A nanobody against a Sphingobacterium heavy-metal-associated domain

A histidine projects from a helix of our target, a heavy-metal-associated domain-containing protein from Sphingobacterium, and the nanobody's CDR3 gathers around it before running along a neighbouring strand. The structures and binding outcomes described here all come from computation, not experiment.

Target sequence: MNGIEEGMDIIIEVFKTNVDNHEDAHQIIDALSKLLNSIRVTIDLEDCDCVLRVEGKAFAAEEVITVLHLHGFDCELLI

Starting nanobody: QVQLVESGGGLVQAGGSLRLSCAASGSLSSNNDAGWYRQAPGKQRELVATIKSGGSTNYADSVKGRFTISRDNAKNTVYLQMNSLKPEDTAVYYCRHDELLGNFEILYWGQGTQVTVSS

Folding the sequences together gives this model.
């Protein structure tokens, strides 16, 4: 089974966060993996933007923002 | 917490060699890819070399045959052996570790170490 259908429209959203360390990054990964299926997530701990990149077929930026806010983190969409 | 500490940079004459080290401290798992990036003044940061957790390597064309990336997983340390250095290799060199968690990854960056190659 191939999992995600490749070649379908892929949505990529990038967020500025204050997730800036290993433990917090793992917390957010755990939370996102439980709520959103078939996504790929990169958390870049470079010190200025603490960027979260989410890639997938069927999610909304608001879902990601809500998750981070519920766990006490800042999160805003980067355009 | 996780901290990457680069060392081994400095001033060296063209044709010389340097060995960069990047020691990861804290809770970083041994299942990670690593790499070296560099940024010269006024230029974008560029990939220099990568090494996957399984050991396979990749190099930028500009450094092939001169630079060798390696790792010691027991020490969570990644090295860049830089031989036959040229003035155009002058840059700040950054270590990056990519902690791999299935479809998720966390990118950790070092603070950078200056390499200056004089003619």
């Amino acid at each position: 089974m191939n999992g995600i259908e490749e070649g379908m429209d892929i949505i990529i959203e990038v967020f500025k966060t204050n997730v800036d360390n290993h433990e917090d990054a793992h917390q957010i990964i755990d939370a996102l993996s439980k709520l959103l299926n078939s996504i790929r997530v990169t958390i870049d701990l470079e010190d200025c933007d603490c960027v979260l990149r989410v890639e997938g077929k069927a999610f909304a930026a608001e879902e990601v923002i809500t998750v981070l806010h519920l766990h006490g983190f800042d999160c805003e969409l980067l355009i | 917490q996780v901290q990457l500490v680069e060392s081994g940079g400095g001033l060296v004459q063209a044709g010389g060699s340097l060995r960069l080290s990047c020691a990861a401290s804290g809770s970083l798992s041994s299942n990670n890819d690593a790499g070296w990036y560099r940024q010269a003044p006024g230029k974008q940061r560029e990939l220099v070399a990568t090494i996957k957790s399984g050991g396979s390597t990749n190099y930028a064309d500009s450094v092939k045959g001169r630079f060798t990336i390696s790792r010691d997983n027991a020490k969570n340390t990644v090295y860049l052996q830089m031989n036959s250095l040229k003035p155009e290799d002058t840059a700040v060199y950054y270590c990056r570790h990519d902690e791999l968690l299935g479809n998720f990854e966390i990118l950790y960056w070092g603070q950078g170490t200056q390499v200056t190659v004089s003619s």

Numbering is sequential along each chain and follows no antibody scheme. That histidine is the target's H26, on a helix that also presents H22, A25, I29 and S33. The strand runs from R40 to D44 and leads into a loop carrying L45 and E46. Binder residues N103, E105 and L107 pair with this stretch through backbone hydrogen bonds, while F104 and I106 reach toward the helix. From the binder's framework, V2 touches target H22, R45 forms a salt bridge with E46, and W109 hydrogen bonds to D44. Each candidate is compared with the baseline, the best design so far, which is initially the starting nanobody.

The first candidate is I106N, and its predicted affinity falls far below the baseline. Binder I106, in CDR3, sits among the target's A25, H26, I29 and L45. With asparagine the complex cannot be modelled reliably, so there are no new contacts to read. The likely difficulty is a polar amide in a mostly hydrophobic recess.

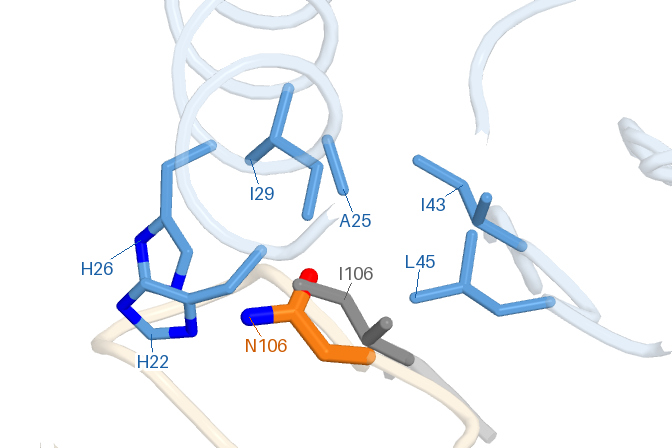
I106N, laid onto the earlier design's pose near target A25, H26, I29 and L45, with the old side chain gray, the new one orange and target residues blue. The close-ups each come from a single predicted structure, whose polar contacts are dashed; the discussion ignores those that don't recur across predictions.

The computed outcome of Y108T is an essentially unchanged complex. The CDR3 tyrosine hydrogen bonds to target H22 and lies against both H22 and L45, whereas threonine only grazes them. Since that loss costs so little, the ring appears dispensable. With no gain either, the baseline keeps Y108.

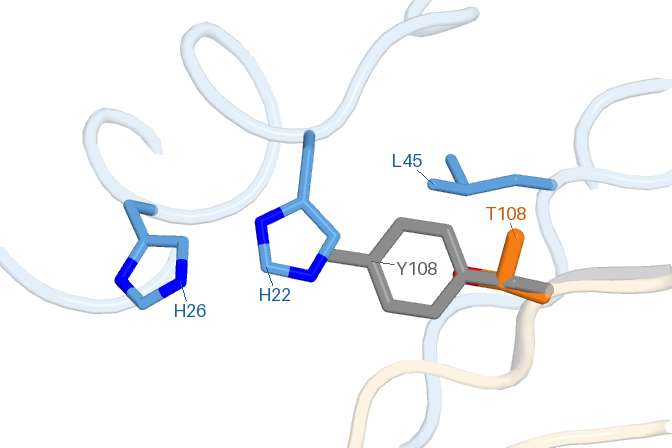
Y108T beside target H22, H26 and L45.

The L107Y candidate probably binds much worse, according to the prediction. Binder L107 lies across the target's T42 and D44 while its backbone hydrogen bonds to I43 and L45. No dependable binding mode emerges with tyrosine. A broad, rigid ring may be hard to fit over the strand without disturbing that pairing.

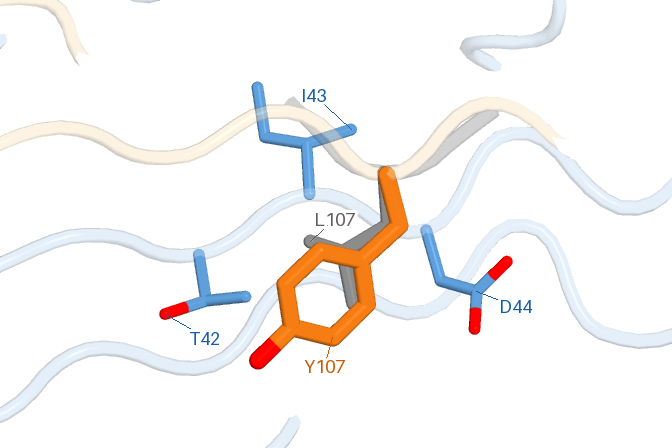
L107Y over target T42, I43 and D44.

As a variant of the baseline, F104L is predicted to be a far weaker binder. The CDR3 phenylalanine nestles between helix and strand, against target I29, S33, I39 and V41. Leucine is also hydrophobic, yet leaves the binder's placement uncertain, which suggests that the reach and flat face of a ring matter here.

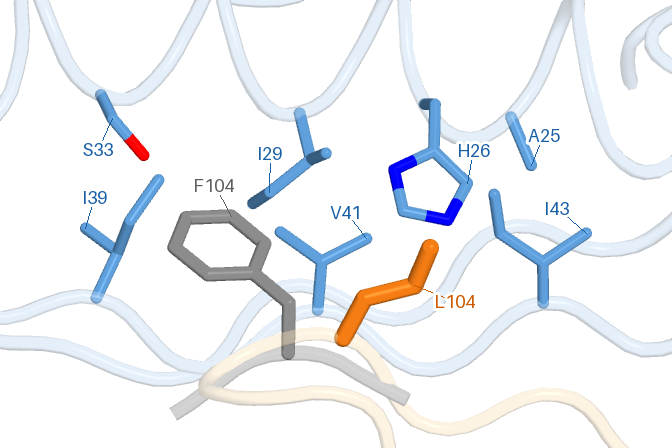
F104L with target I29, S33, I39 and V41.

With F104V on the binder, modelled affinity drops steeply. Valine is shorter still, and the model cannot settle on a complex. It presumably leaves much of the space between target I29 and V41 empty.

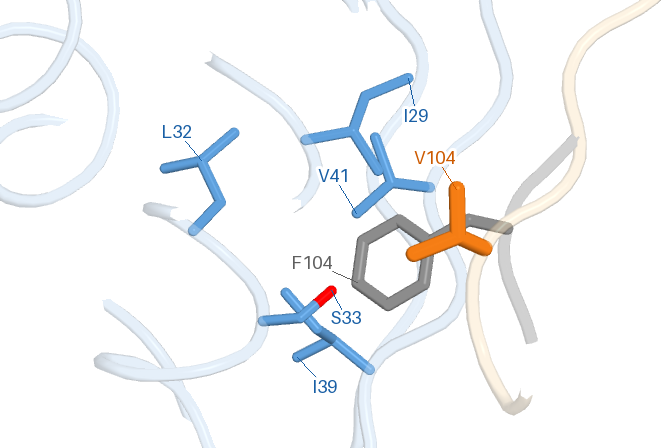
F104V near target I29, L32, S33, I39 and V41.

E99T is predicted to destabilize the complex severely. Binder E99, in CDR3, hydrogen bonds to target H26, and the threonine version yields no trustworthy arrangement. Threonine is probably too short to reach the histidine, although an effect on the shape of the binder's loop is also possible.

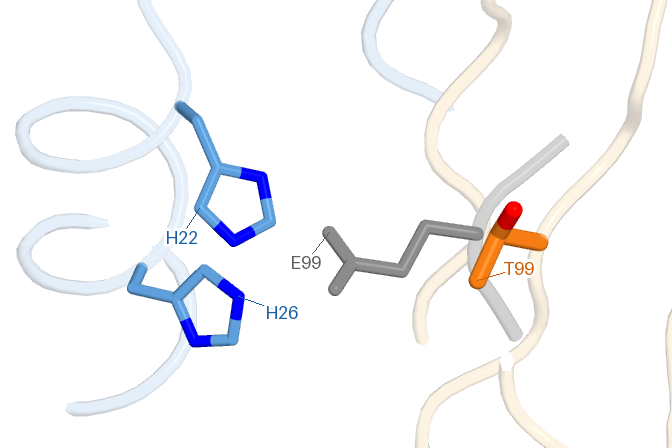
E99T with target H22 and H26.

L107V is expected to bind the target far less well. The leucine's contacts with target T42 and D44 give way to a complex too uncertain to interpret. Valine usually suits a strand, so backbone preference is a poor explanation. More plausibly it is too short, or branches too near the backbone, to cover those residues.

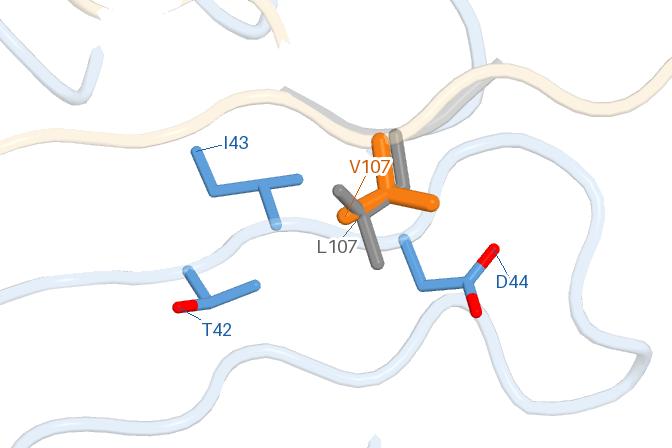
L107V over target T42, I43 and D44.

L101P makes a much weaker binder in the calculation. The CDR3 leucine rests against target H26, and with proline no credible docked structure appears. Proline shortens the side chain, removes a backbone NH and restricts the loop, and we cannot tell which effect matters most.

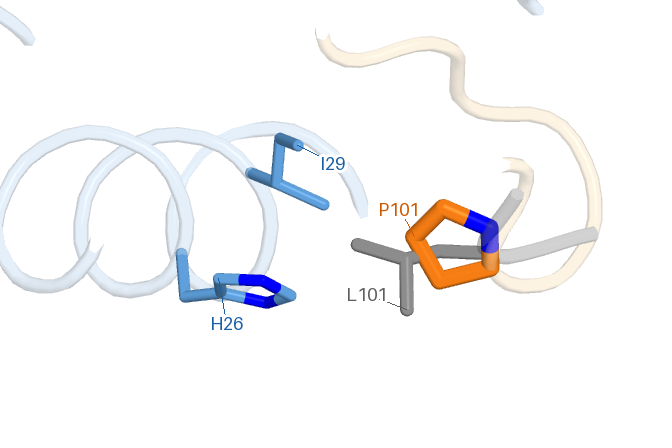
L101P near target H26 and I29.

For I106A, predicted affinity is greatly reduced, and the binder has no well-defined position on the target. Alanine brings no polar group into the recess, so the natural inference is that a lone methyl cannot fill the space that isoleucine occupies between target A25, I29 and L45.

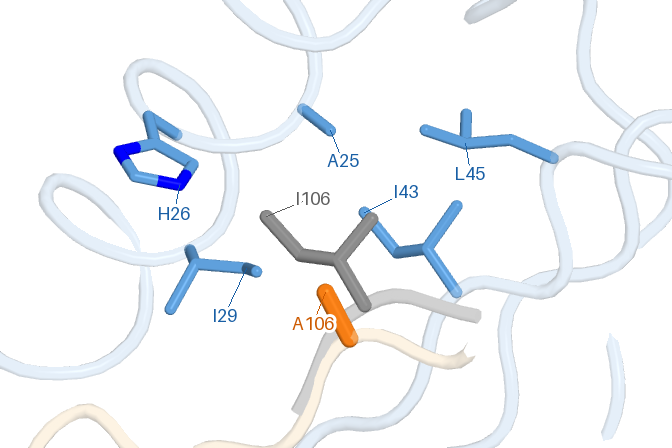
I106A among target A25, H26, I29 and L45.

L107K leaves the modelled complex about as stable as before. Like leucine, lysine lies over target T42 and D44 and keeps the backbone bonds to I43 and L45. Its methylene chain seems an adequate substitute, but its charge forms no salt bridge with D44. The replacement is not carried forward.

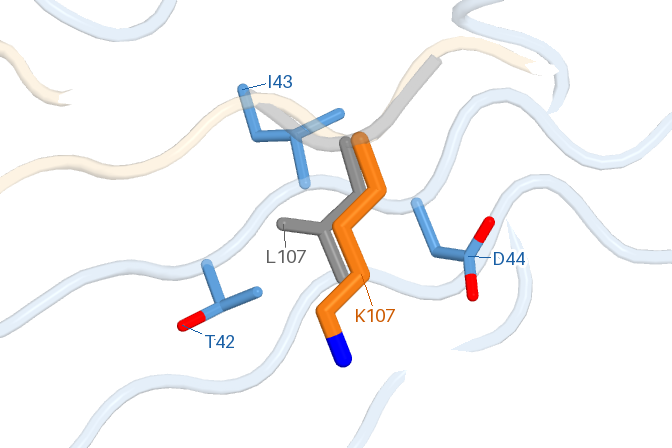
L107K over target T42, I43 and D44.

The I106T candidate is predicted to bind far worse. Threonine retains isoleucine's beta branch, yet no reliable complex is found. It is smaller and presents a hydroxyl to the hydrophobic surface of target A25, I29 and L45, so branching alone is apparently insufficient.

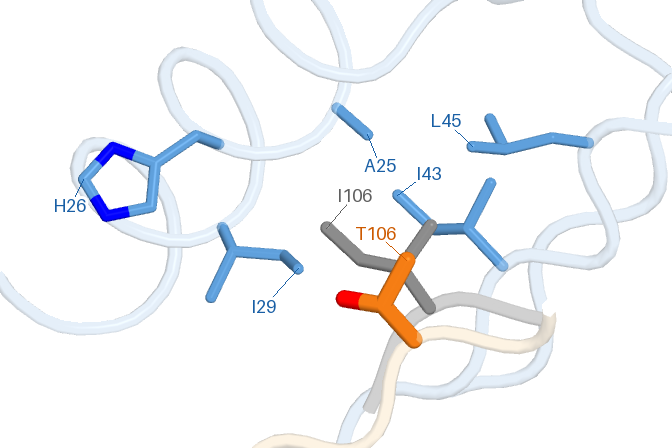
I106T among target A25, H26, I29 and L45.

L107R is computed to be a stronger binder than the baseline. Arginine preserves the contacts with target T42 and D44 and the backbone bonds to I43 and L45, and it adds a salt bridge to D44. Lysine carries the same charge without making that bridge, so the longer reach and broad guanidinium group probably account for the gain. L107R becomes the baseline.

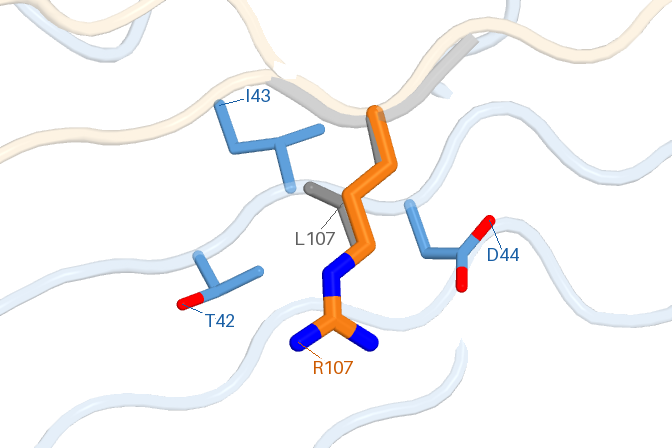
L107R over target T42, I43 and D44.

With F104Y added, predicted affinity increases. In the current baseline the phenylalanine touches target I29, S33 and V41. Tyrosine keeps all of these and hydrogen bonds to the backbone of S33, so it seems to supply the ring that leucine and valine lack while finding a partner for its hydroxyl. Elsewhere, binder Q1 gains a hydrogen bond to target N21 and a contact with E23, which may contribute too. The baseline is now F104Y/L107R.

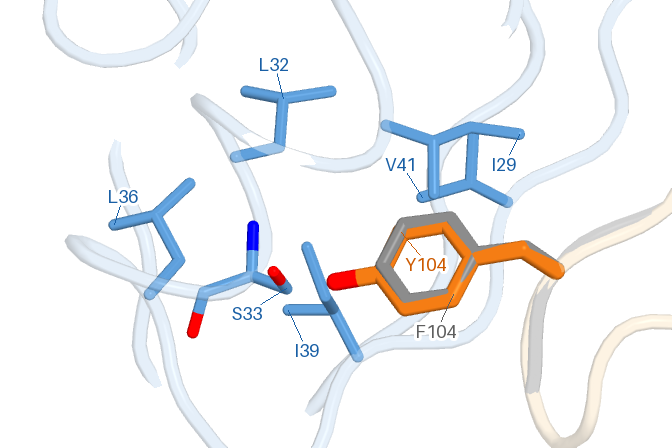
F104Y with target I29, S33, I39 and V41.

N103Y destabilizes the predicted complex. In this baseline the CDR3 asparagine hydrogen bonds to the backbone of target I39, leans on R40 and pairs with V41 through its own backbone. Tyrosine retains the R40 and V41 interactions but loses the bond to I39. Binder E105 picks up a hydrogen bond to target T42, apparently too little to compensate. The compact amide seems the better fit, and N103 stays.

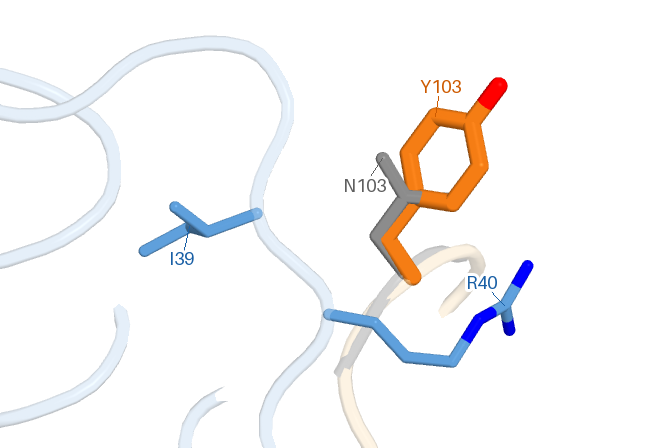
N103Y beside target I39 and R40.

S27Q probably binds about equally well in the model. Binder S27, in CDR1, touches target H22, and glutamine adds a hydrogen bond to that contact. Meanwhile binder Q1 loses its bond to target N21, so the two changes may cancel. The baseline is unchanged.

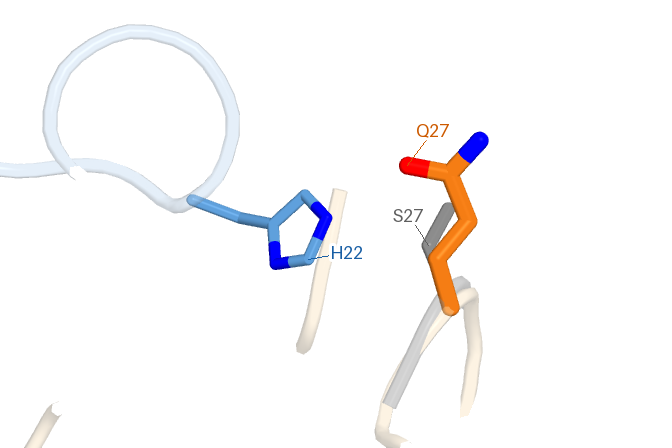
S27Q beside target H22.

S27T is predicted to be roughly as effective a binder as the baseline. Threonine trades serine's packing against target H22 for a hydrogen bond, and the bond from binder Q1 to target N21 again disappears. This edge of the interface seems to exchange one polar contact for another with little consequence, and S27 is retained.

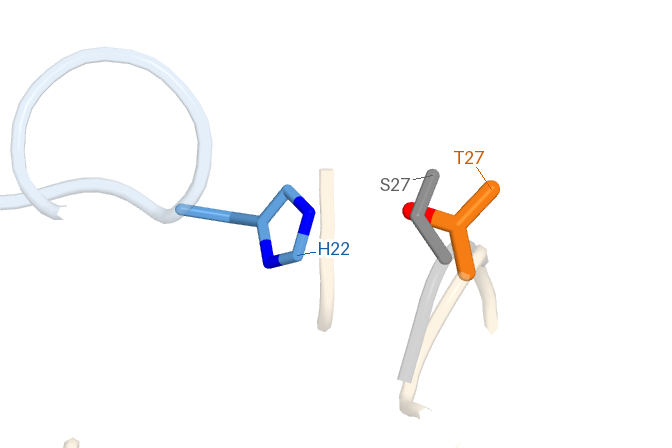
S27T beside target H22.

With I106V, computed affinity roughly matches the baseline. Valine still touches target A25 and L45 but no longer reaches H26 or I29. It is close to threonine in shape, which suggests that a branched, wholly nonpolar side chain is what counts. That comparison is imperfect, because only valine is tried with Y104 and R107 present. The baseline keeps I106.

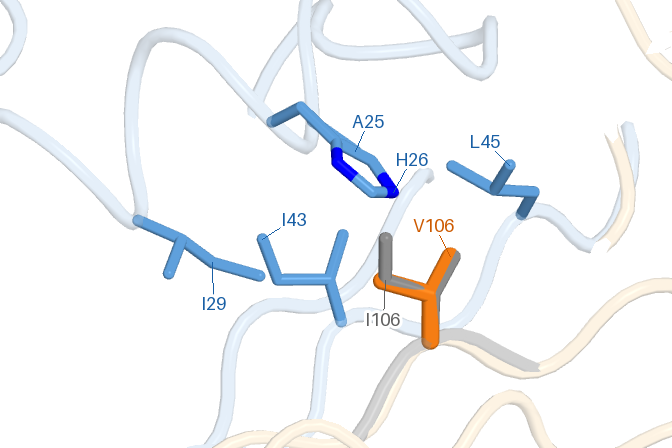
I106V among target A25, H26, I29 and L45.

The best design overall is F104Y/L107R. It is predicted to bind far better than the starting nanobody, though the modelled interface carries only moderate confidence.

Final nanobody: QVQLVESGGGLVQAGGSLRLSCAASGSLSSNNDAGWYRQAPGKQRELVATIKSGGSTNYADSVKGRFTISRDNAKNTVYLQMNSLKPEDTAVYYCRHDELLGNYEIRYWGQGTQVTVSS

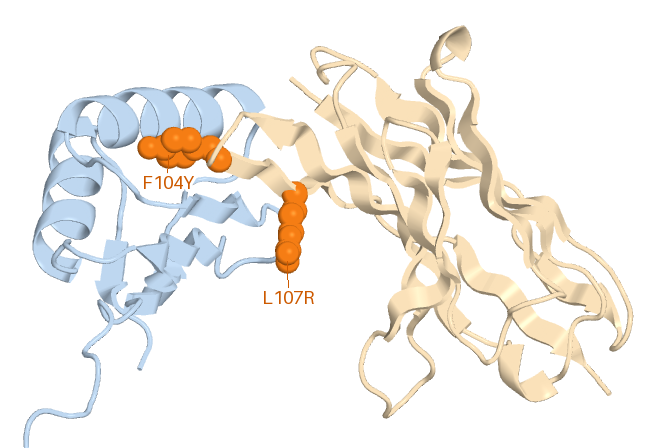
The whole final complex, with the target pale blue, the binder pale orange and the side chains of F104Y/L107R as orange spheres.

For this target, the predictions favor a CDR3 that pairs its backbone with the stretch from V41 to L45 and fills the groove beside the helix. Binder position 104 wants an aromatic ring against target I29 and V41, preferably tyrosine, which also bonds to the backbone of S33. Position 106 wants a branched hydrophobe, isoleucine or valine, against target A25 and L45. Position 107 does best with arginine, lying across target T42 and bridging to D44, while leucine and lysine are tolerated. The models also favor keeping binder E99 and L101 against target H26, and N103 beside the backbone of target I39. Binder positions 27 and 108, near target H22, are more forgiving, but the replacements tried there bring no gain. The choices to avoid are leucine or valine at 104, alanine or small polar residues at 106, tyrosine or valine at 107, threonine at 99, proline at 101 and, less severely, tyrosine at 103.